# Fitting a nanobody to the strand edge of an oxidoreductase domain

How can one binder suit both greasy side chains and charged ones that are comfortable in water? That was the problem posed by a pyruvate:ferredoxin oxidoreductase core domain-containing protein from Chloroflexota, where the site combined a strand, leucine-bearing surfaces and nearby acidic and basic groups. All structures and binding effects here were computed, not measured.

The target: MGIIASGSADPAVQEARDLLAKQGIKTDYLRIRSLPFDTEVEDFLKKHEQLVVLDINRDGQLNQLLTMTYPVYSEKTTSLAHLDGLPLNAKWVETHILSLVEVK

The starting nanobody: QVQLQESGGGLVQAGGSLRLSCAASGGIDSDAPMGWFRQAPGKEREFVAASGWSSRFTYYADSVRGRFTISRDNAKNTVYLEMNSLKPEDTAVYYCAAIDSYITNLRRAKFYDFWGQGTQVTVSS

Predicted structure:
């Protein structure tokens, strides 16, 4: 599973990844620093079978930009929007990523 | 309780056009993501088109791109599918669906919380 987020989410994502690793769930992480997107972004989208884009707005603006720029990867890209009005934290990130990891 | 009601299905000759409508009622946001799926006999339900939280963000299956257009009227809580240059392969039951969550993937049926009962579209050769 690949996780994509912007800088403001970085501390919460980093801690959540540690929590997920303790449960045997391996993740890769790409932090978007600037626009326009560079080739590192497309390479990351291409190499993962499942992608989660963490946004702090309802519309999932980072996800919309990614799926508009790289529509071929849109089916495997899920928008996860944090809107509860509380500071983003690792437990929230962990919980919602776990809900996306399906057990066959 | 959210309800979705499709209309506008029917029988049409190949090369013809239809406009499907889906009216949403109940407690769903007027700008919630909505989409169209279809299922032909003996086949799995497949994605056709979707409109995200903003009508600027529309998504289409490759098989319908350029022929079908999704649009919405937020004041009426209604989404439309204009289907042009119809082919026999477009014959299916067309389902309207809506998402009531901020965890979204508009191309995948499992992310849609509410579904209509479907409307039959039949394209004769």
């Amino acid at each position: 599973m690949g996780i994509i987020a912007s800088g403001s989410a970085d501390p919460a994502v980093q801690e959540a990844r540690d929590l997920l690793a303790k449960q045997g769930i391996k993740t890769d992480y790409l932090r978007i620093r600037s626009l326009p997107f560079d080739t590192e972004v497309e390479d990351f989208l291409k190499k993962h079978e499942q992608l989660v884009v963490l946004d702090i707005n309802r519309d999932g603006q980072l996800n919309q930009l990614l799926t508009m720029t790289y529509p071929v990867y849109s089916e495997k890209t899920t928008s996860l929007a944090h809107l509860d009005g509380l500071p983003l934290n690792a437990k929230w990130v962990e919980t919602h990523i776990l809900s996306l990891v399906e057990v066959k | 309780q959210v309800q979705l009601q499709e209309s506008g299905g029917g029988l049409v000759q190949a090369g013809g056009s239809l406009r499907l409508s889906c009216a949403a009622s109940g407690g769903i946001d007027s700008d919630a993501p909505m989409g169209w799926f279809r299922q032909a006999p003996g086949k799995e339900r497949e994605f056709v088109a979707a409109s995200g939280w903003s009508s600027r963000f529309t998504y289409y299956a490759d098989s319908v791109r350029g022929r079908f257009t999704i649009s919405r009227d937020n004041a009426k809580n209604t989404v439309y599918l204009e289907m042009n240059s119809l082919k026999p392969e477009d014959t299916a039951v067309y389902y309207c669906a809506a998402i009531d969550s901020y965890i979204t993937n508009l191309r995948r049926a499992k992310f849609y919380d509410f579904w209509g009962q479907g409307t039959q579209v039949t394209v004769s050769s």

Numbering runs sequentially along each chain, not by an antibody scheme. Every candidate was built from the incumbent, the best design up to that point.

## CDR2 and the helix at Gln64

The first candidate, F57G, was predicted to be tolerated, with essentially no change. Binder Phe57 had rested against target Gln64 and Met68, whereas glycine made no lasting contact. Binder Asp29 and Arg56 gained salt bridges to target Arg58 and Asp59, respectively, perhaps offsetting the loss. The starting design remained the incumbent.

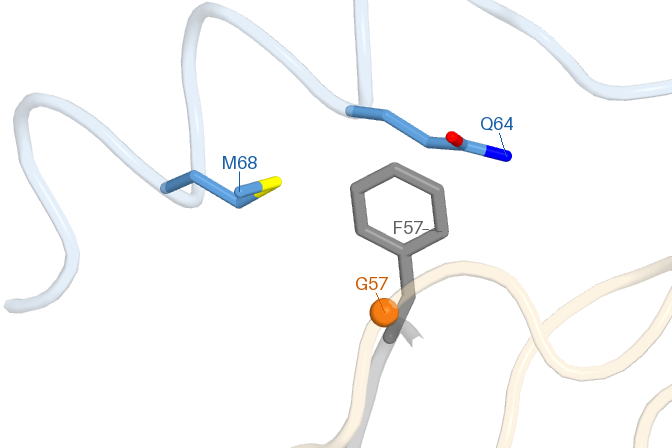
F57G beside target Gln64 and Met68, with the old side chain in gray, the new in orange and target residues in blue. These views use one predicted model apiece and draw its polar contacts as dashes; the text goes by what most predictions agree on, which may be fewer bonds.

## CDR3 along the target strand

With D31Y and I103T, predicted binding was weaker. Binder Asp31 had formed a salt bridge with target Arg58, and binder Ile103 had touched target Leu80 and Leu100. The candidate could not be placed reliably; losing either the charge or the hydrophobic bulk might explain that.

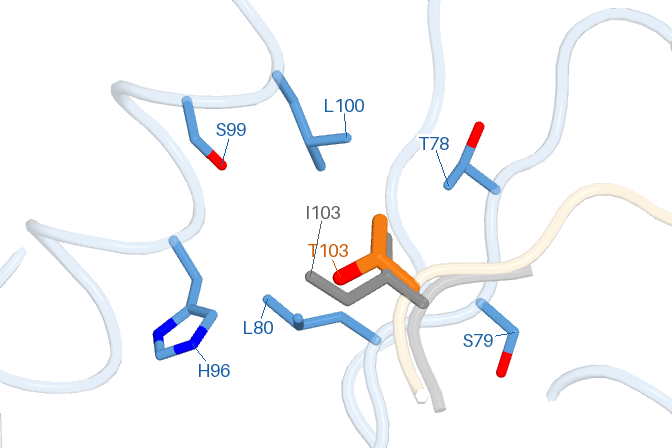
I103T near target Leu80, His96 and Leu100.

Y102Q with T104E was inferior by the score. Binder Tyr102 and Thr104 had made backbone hydrogen bonds to target Ala81 and Ser79, with the tyrosine also contacting Arg58 and Leu83. No dependable pose emerged. Backbone bonds need no particular side chain, so lost packing or the added charge seemed likelier causes.

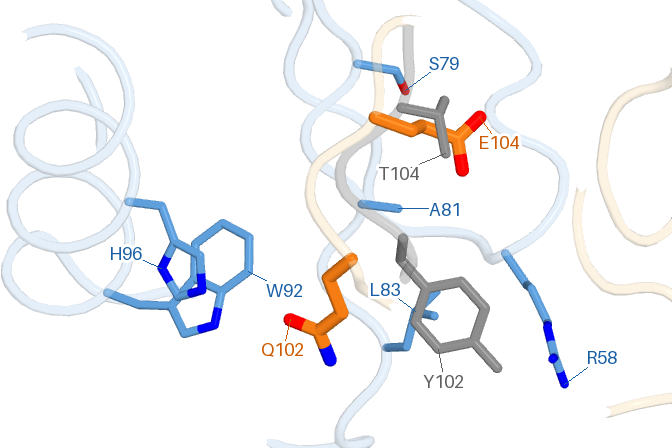
Y102Q and T104E near target Ser79, Ala81 and Leu83.

R107E was predicted to be damaging. Binder Arg107 had hydrogen-bonded to target Ser74 and lain against Glu75. The new pose was uncertain, but an acid would plausibly be repelled by that glutamate.

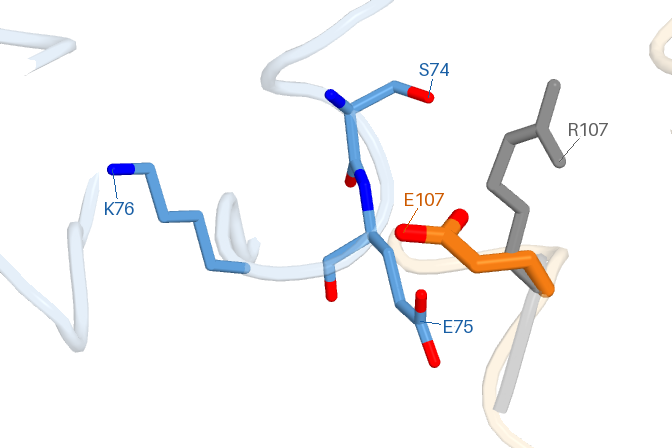
R107E overlaid on the incumbent's pose, beside target Ser74, Glu75 and Lys76.

Predicted binding was weaker for N105A with F111G, which gave no trustworthy pose. Binder Asn105 had hydrogen-bonded to the backbone of target Glu75 and Thr77, while binder Phe111 had covered target Thr78 and Leu100. Neither replacement had a side chain capable of the same job.

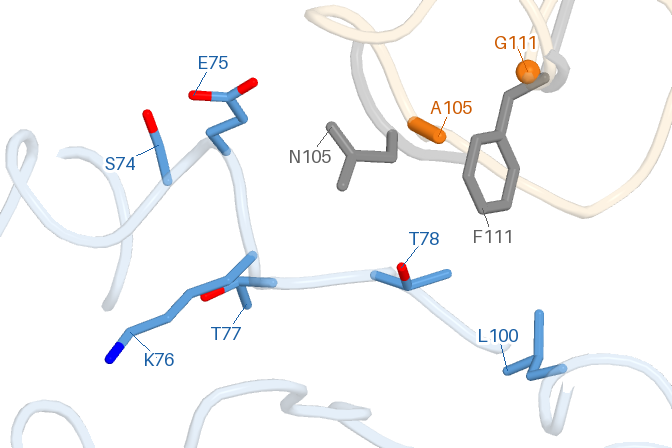
N105A and F111G overlaid on the incumbent's pose, near target Glu75, Thr77, Thr78 and Leu100.

At the same positions, N105S and F111N proved inferior by the score, again without a settled pose. Serine may have been too short to reach the target backbone, or asparagine too polar for target Leu100.

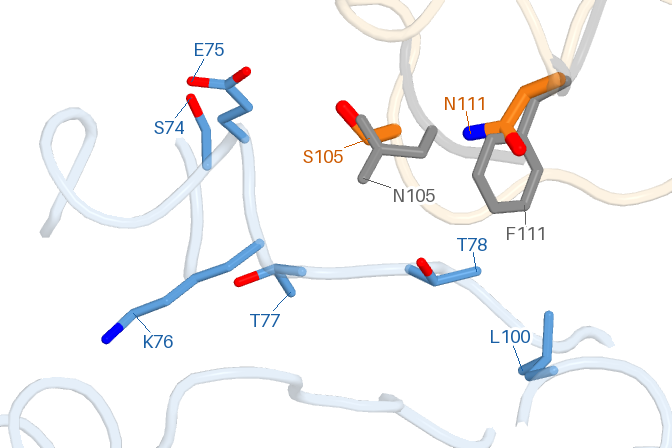
N105S and F111N overlaid on the incumbent's pose, near target Glu75, Thr77, Thr78 and Leu100.

The pairing of F57Y and F111D was predicted to be damaging, and its placement was unclear. Tyrosine only added a hydroxyl to the ring that had faced target Gln64 and Met68. Aspartate put a charge where a ring had met target Leu100, making it the likelier, though unproven, cause.

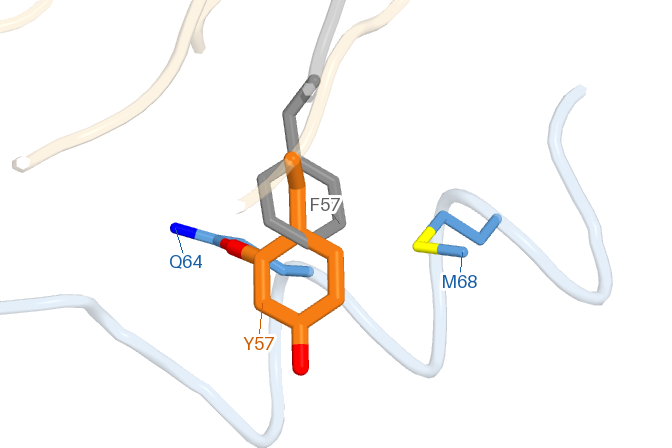
F57Y beside target Gln64 and Met68.

T104A with R108N gave weaker predicted binding and no reliable pose. Alanine could still offer a backbone bond to target Ser79, but it favors strand geometry less than threonine does. Asparagine also removed the positive charge that binder Arg108 had held against target Glu75. Either could have mattered.

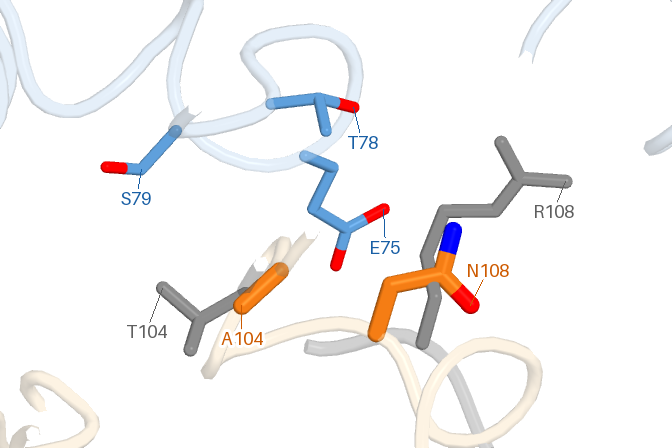
T104A and R108N near target Glu75, Thr78 and Ser79.

## The surface around His96 and Leu100

Combining F57G with I103Y made predicted binding much stronger. Binder Tyr103 kept isoleucine's contacts with target Leu80 and Leu100, extended to Thr78 and His96, and hydrogen-bonded to the His96 backbone. Binder Gly57 only grazed target Met68, while binder Ser54 and Arg56 engaged target Asp59.

Since F57G alone had been neutral, the tyrosine probably supplied the gain, its ring covering more surface and its hydroxyl offering a polar tip. This candidate became the incumbent, carrying both edits forward.

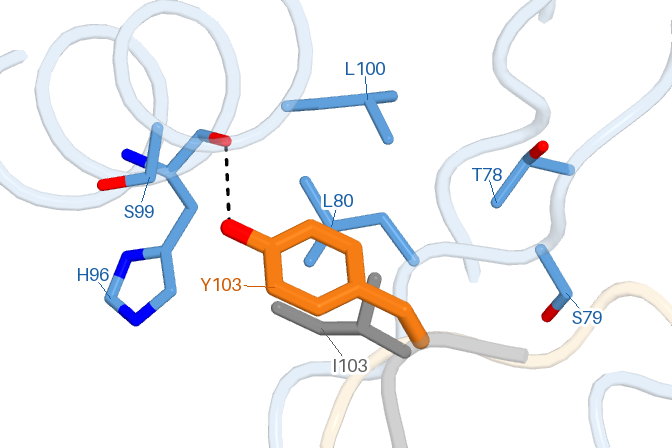
I103Y among target Thr78, Leu80, His96 and Leu100.

K110D with F111V was far inferior by the score. Binder Lys110 had only brushed target Val103 and Lys104, while binder Phe111 had contacted target Thr78, Leu100 and Lys104. The pose was unresolved. Valine may have been too small, although the charge reversal could also have been responsible.

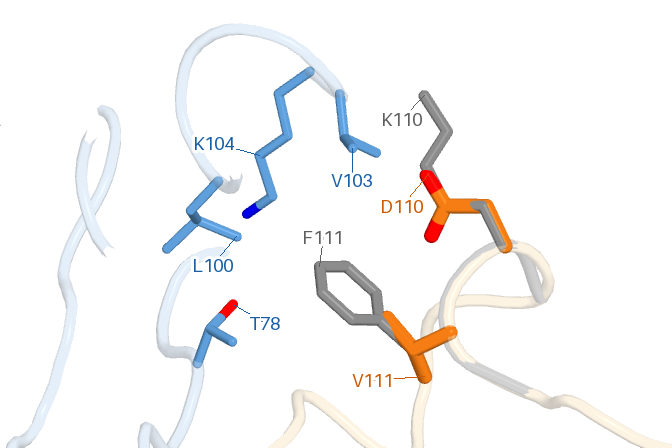
F111V and K110D overlaid on the incumbent's pose, near target Thr78, Leu100, Val103 and Lys104.

Y59I plus Y103E was predicted to be severely damaging, leaving no credible pose. Binder Tyr59 had leaned on target Thr67 and Met68. Glutamate at binder position 103 would have brought a charge against the target's leucines, a plausible cost that this pair could not isolate.

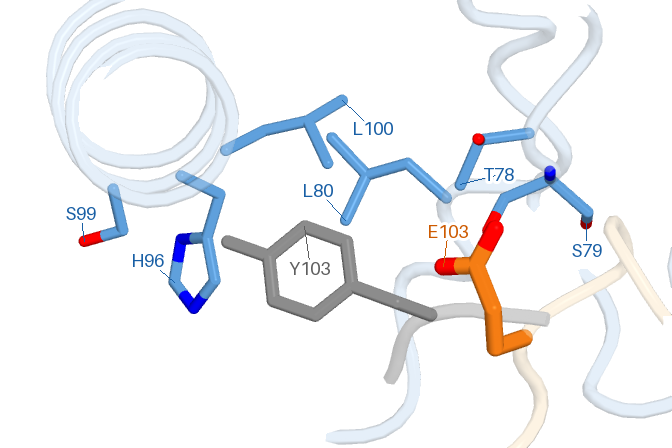
Y103E overlaid on the incumbent's pose, near target Leu80, His96 and Leu100.

With Y103Q alone, predicted binding was much weaker, and the binder could not be positioned with confidence. Glutamine can form hydrogen bonds, so polarity apparently could not substitute for a ring spread across target Leu80, His96 and Leu100.

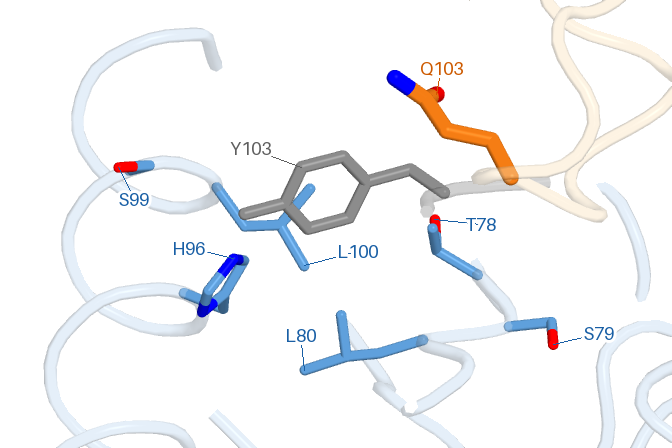
Y103Q overlaid on the incumbent's pose, near target Leu80, His96 and Leu100.

## The charged loop and the flanks of the site

Y59T was predicted to be advantageous. Binder Thr59 gave up tyrosine's contacts with target Thr67 and Met68, and the salt bridge from binder Arg56 to target Asp59 also disappeared. The contacts did not explain the gain, but this candidate became the incumbent.

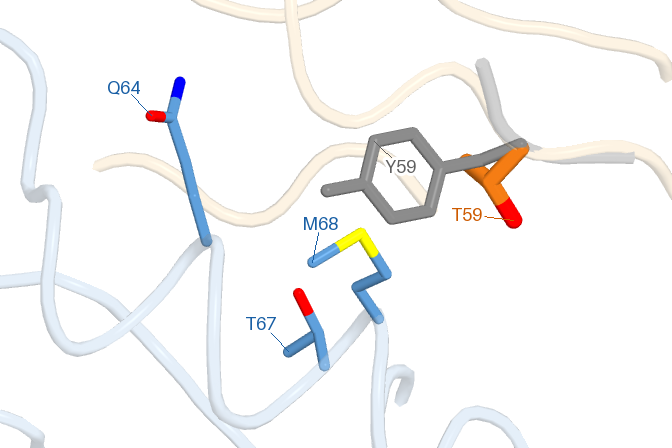
Y59T near target Gln64, Thr67 and Met68.

For S54D with K110E, predicted binding was much weaker. Binder Ser54 had hydrogen-bonded to target Arg58 and Asp59; aspartate scarcely reached Asp59, possibly because like charges repel. Binder Glu110 traded lysine's contact with target Val103 for a backbone hydrogen bond to target Lys104. The penalty could not be assigned to either edit.

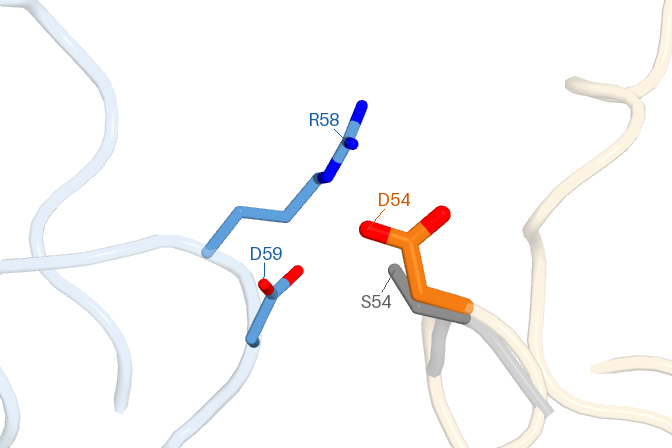
S54D beside target Arg58 and Asp59.

## The Leu80 face and its neighbors

Y103H with K110N came out far inferior by the score, with no dependable pose. Histidine is smaller and more polar than tyrosine and may have covered target Leu80 and Leu100 poorly. Replacing binder Lys110, which had touched target Val103, may also have contributed.

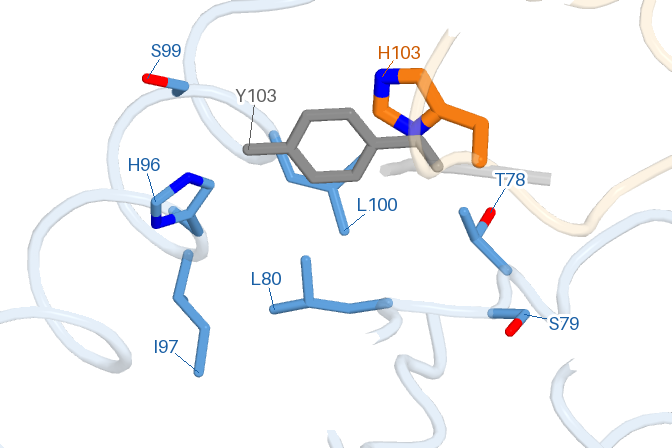
Y103H overlaid on the incumbent's pose, near target Leu80, His96 and Leu100.

D29W with Y102I gave stronger predicted binding. Binder Trp29 only skimmed target Arg58, giving up aspartate's salt bridge. Binder Ile102 kept the backbone bond to target Ala81 and the contacts with Leu83, Trp92 and His96, and added Leu80, a natural partner for a branched hydrocarbon. Binder Arg56 also bonded to target Asp59 and Gln64. Neither edit was tested alone, and both entered the new incumbent.

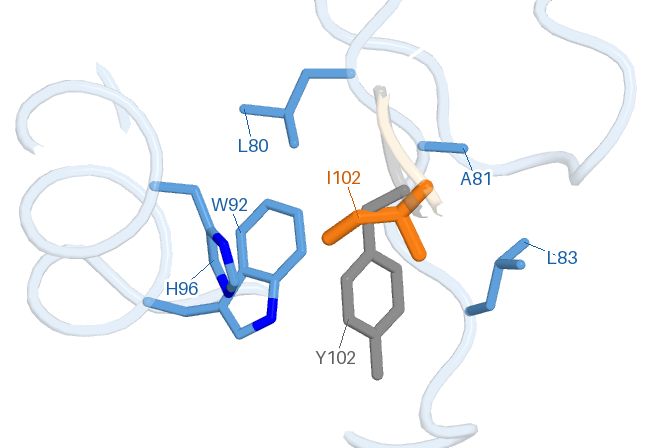
Y102I among target Leu80, Ala81, Leu83, Trp92 and His96.

S54D with I102V was predicted to be damaging. Binder Asp54 lost serine's hydrogen bonds to target Arg58 and Asp59. Binder Val102, one carbon smaller than isoleucine, held on to target Leu80 and Ala81 but no longer reached Leu83, Trp92 or His96. Both losses were plausible causes, and the incumbent stood.

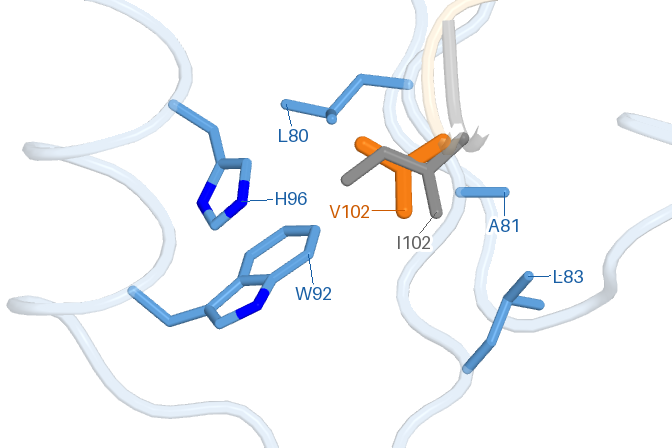
I102V among target Leu80, Ala81, Leu83, Trp92 and His96.

## The whole interface

The best design carried D29W, F57G, Y59T, Y102I and I103Y. Its predicted binding was much stronger than that of the start, and its interface was modelled with confidence.

Its sequence: QVQLQESGGGLVQAGGSLRLSCAASGGIWSDAPMGWFRQAPGKEREFVAASGWSSRGTTYADSVRGRFTISRDNAKNTVYLEMNSLKPEDTAVYYCAAIDSIYTNLRRAKFYDFWGQGTQVTVSS

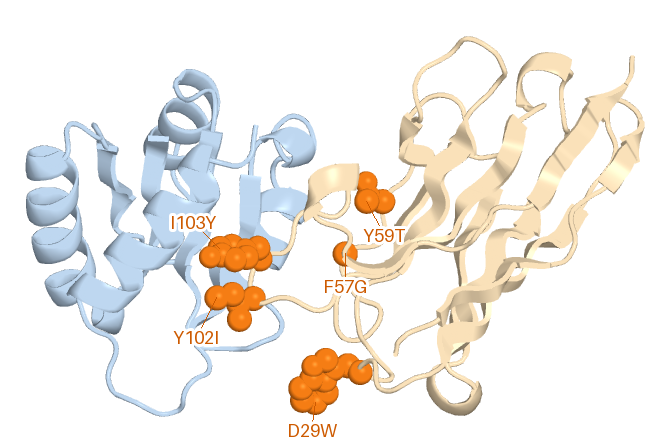
The final complex, with the target in pale blue, the binder in pale orange and side chains that differ from the start as orange spheres.

The predictions favored a CDR3 whose backbone paired with target Ser79 and Ala81 through binder positions 104 and 102, with hydrophobic side chains covering the adjoining surface. The clearest preference was for tyrosine at binder position 103, over target Leu80, His96 and Leu100. Isoleucine at 102 and phenylalanine at 111 completed that cover, though their evidence came from paired edits.

Around this core, the predictions favored keeping binder Arg107 and, less certainly, Arg108 by target Glu75, Asn105 against the target backbone, and Lys110 by the target's tail. Binder Asp31, Ser54 and Arg56 complemented target Arg58 and Asp59. Aromatic rings at binder positions 57 and 59 appeared dispensable. The changes to avoid were an acid at binder position 107 and probably at 54, and smaller or more polar replacements at 102, 103 and 111.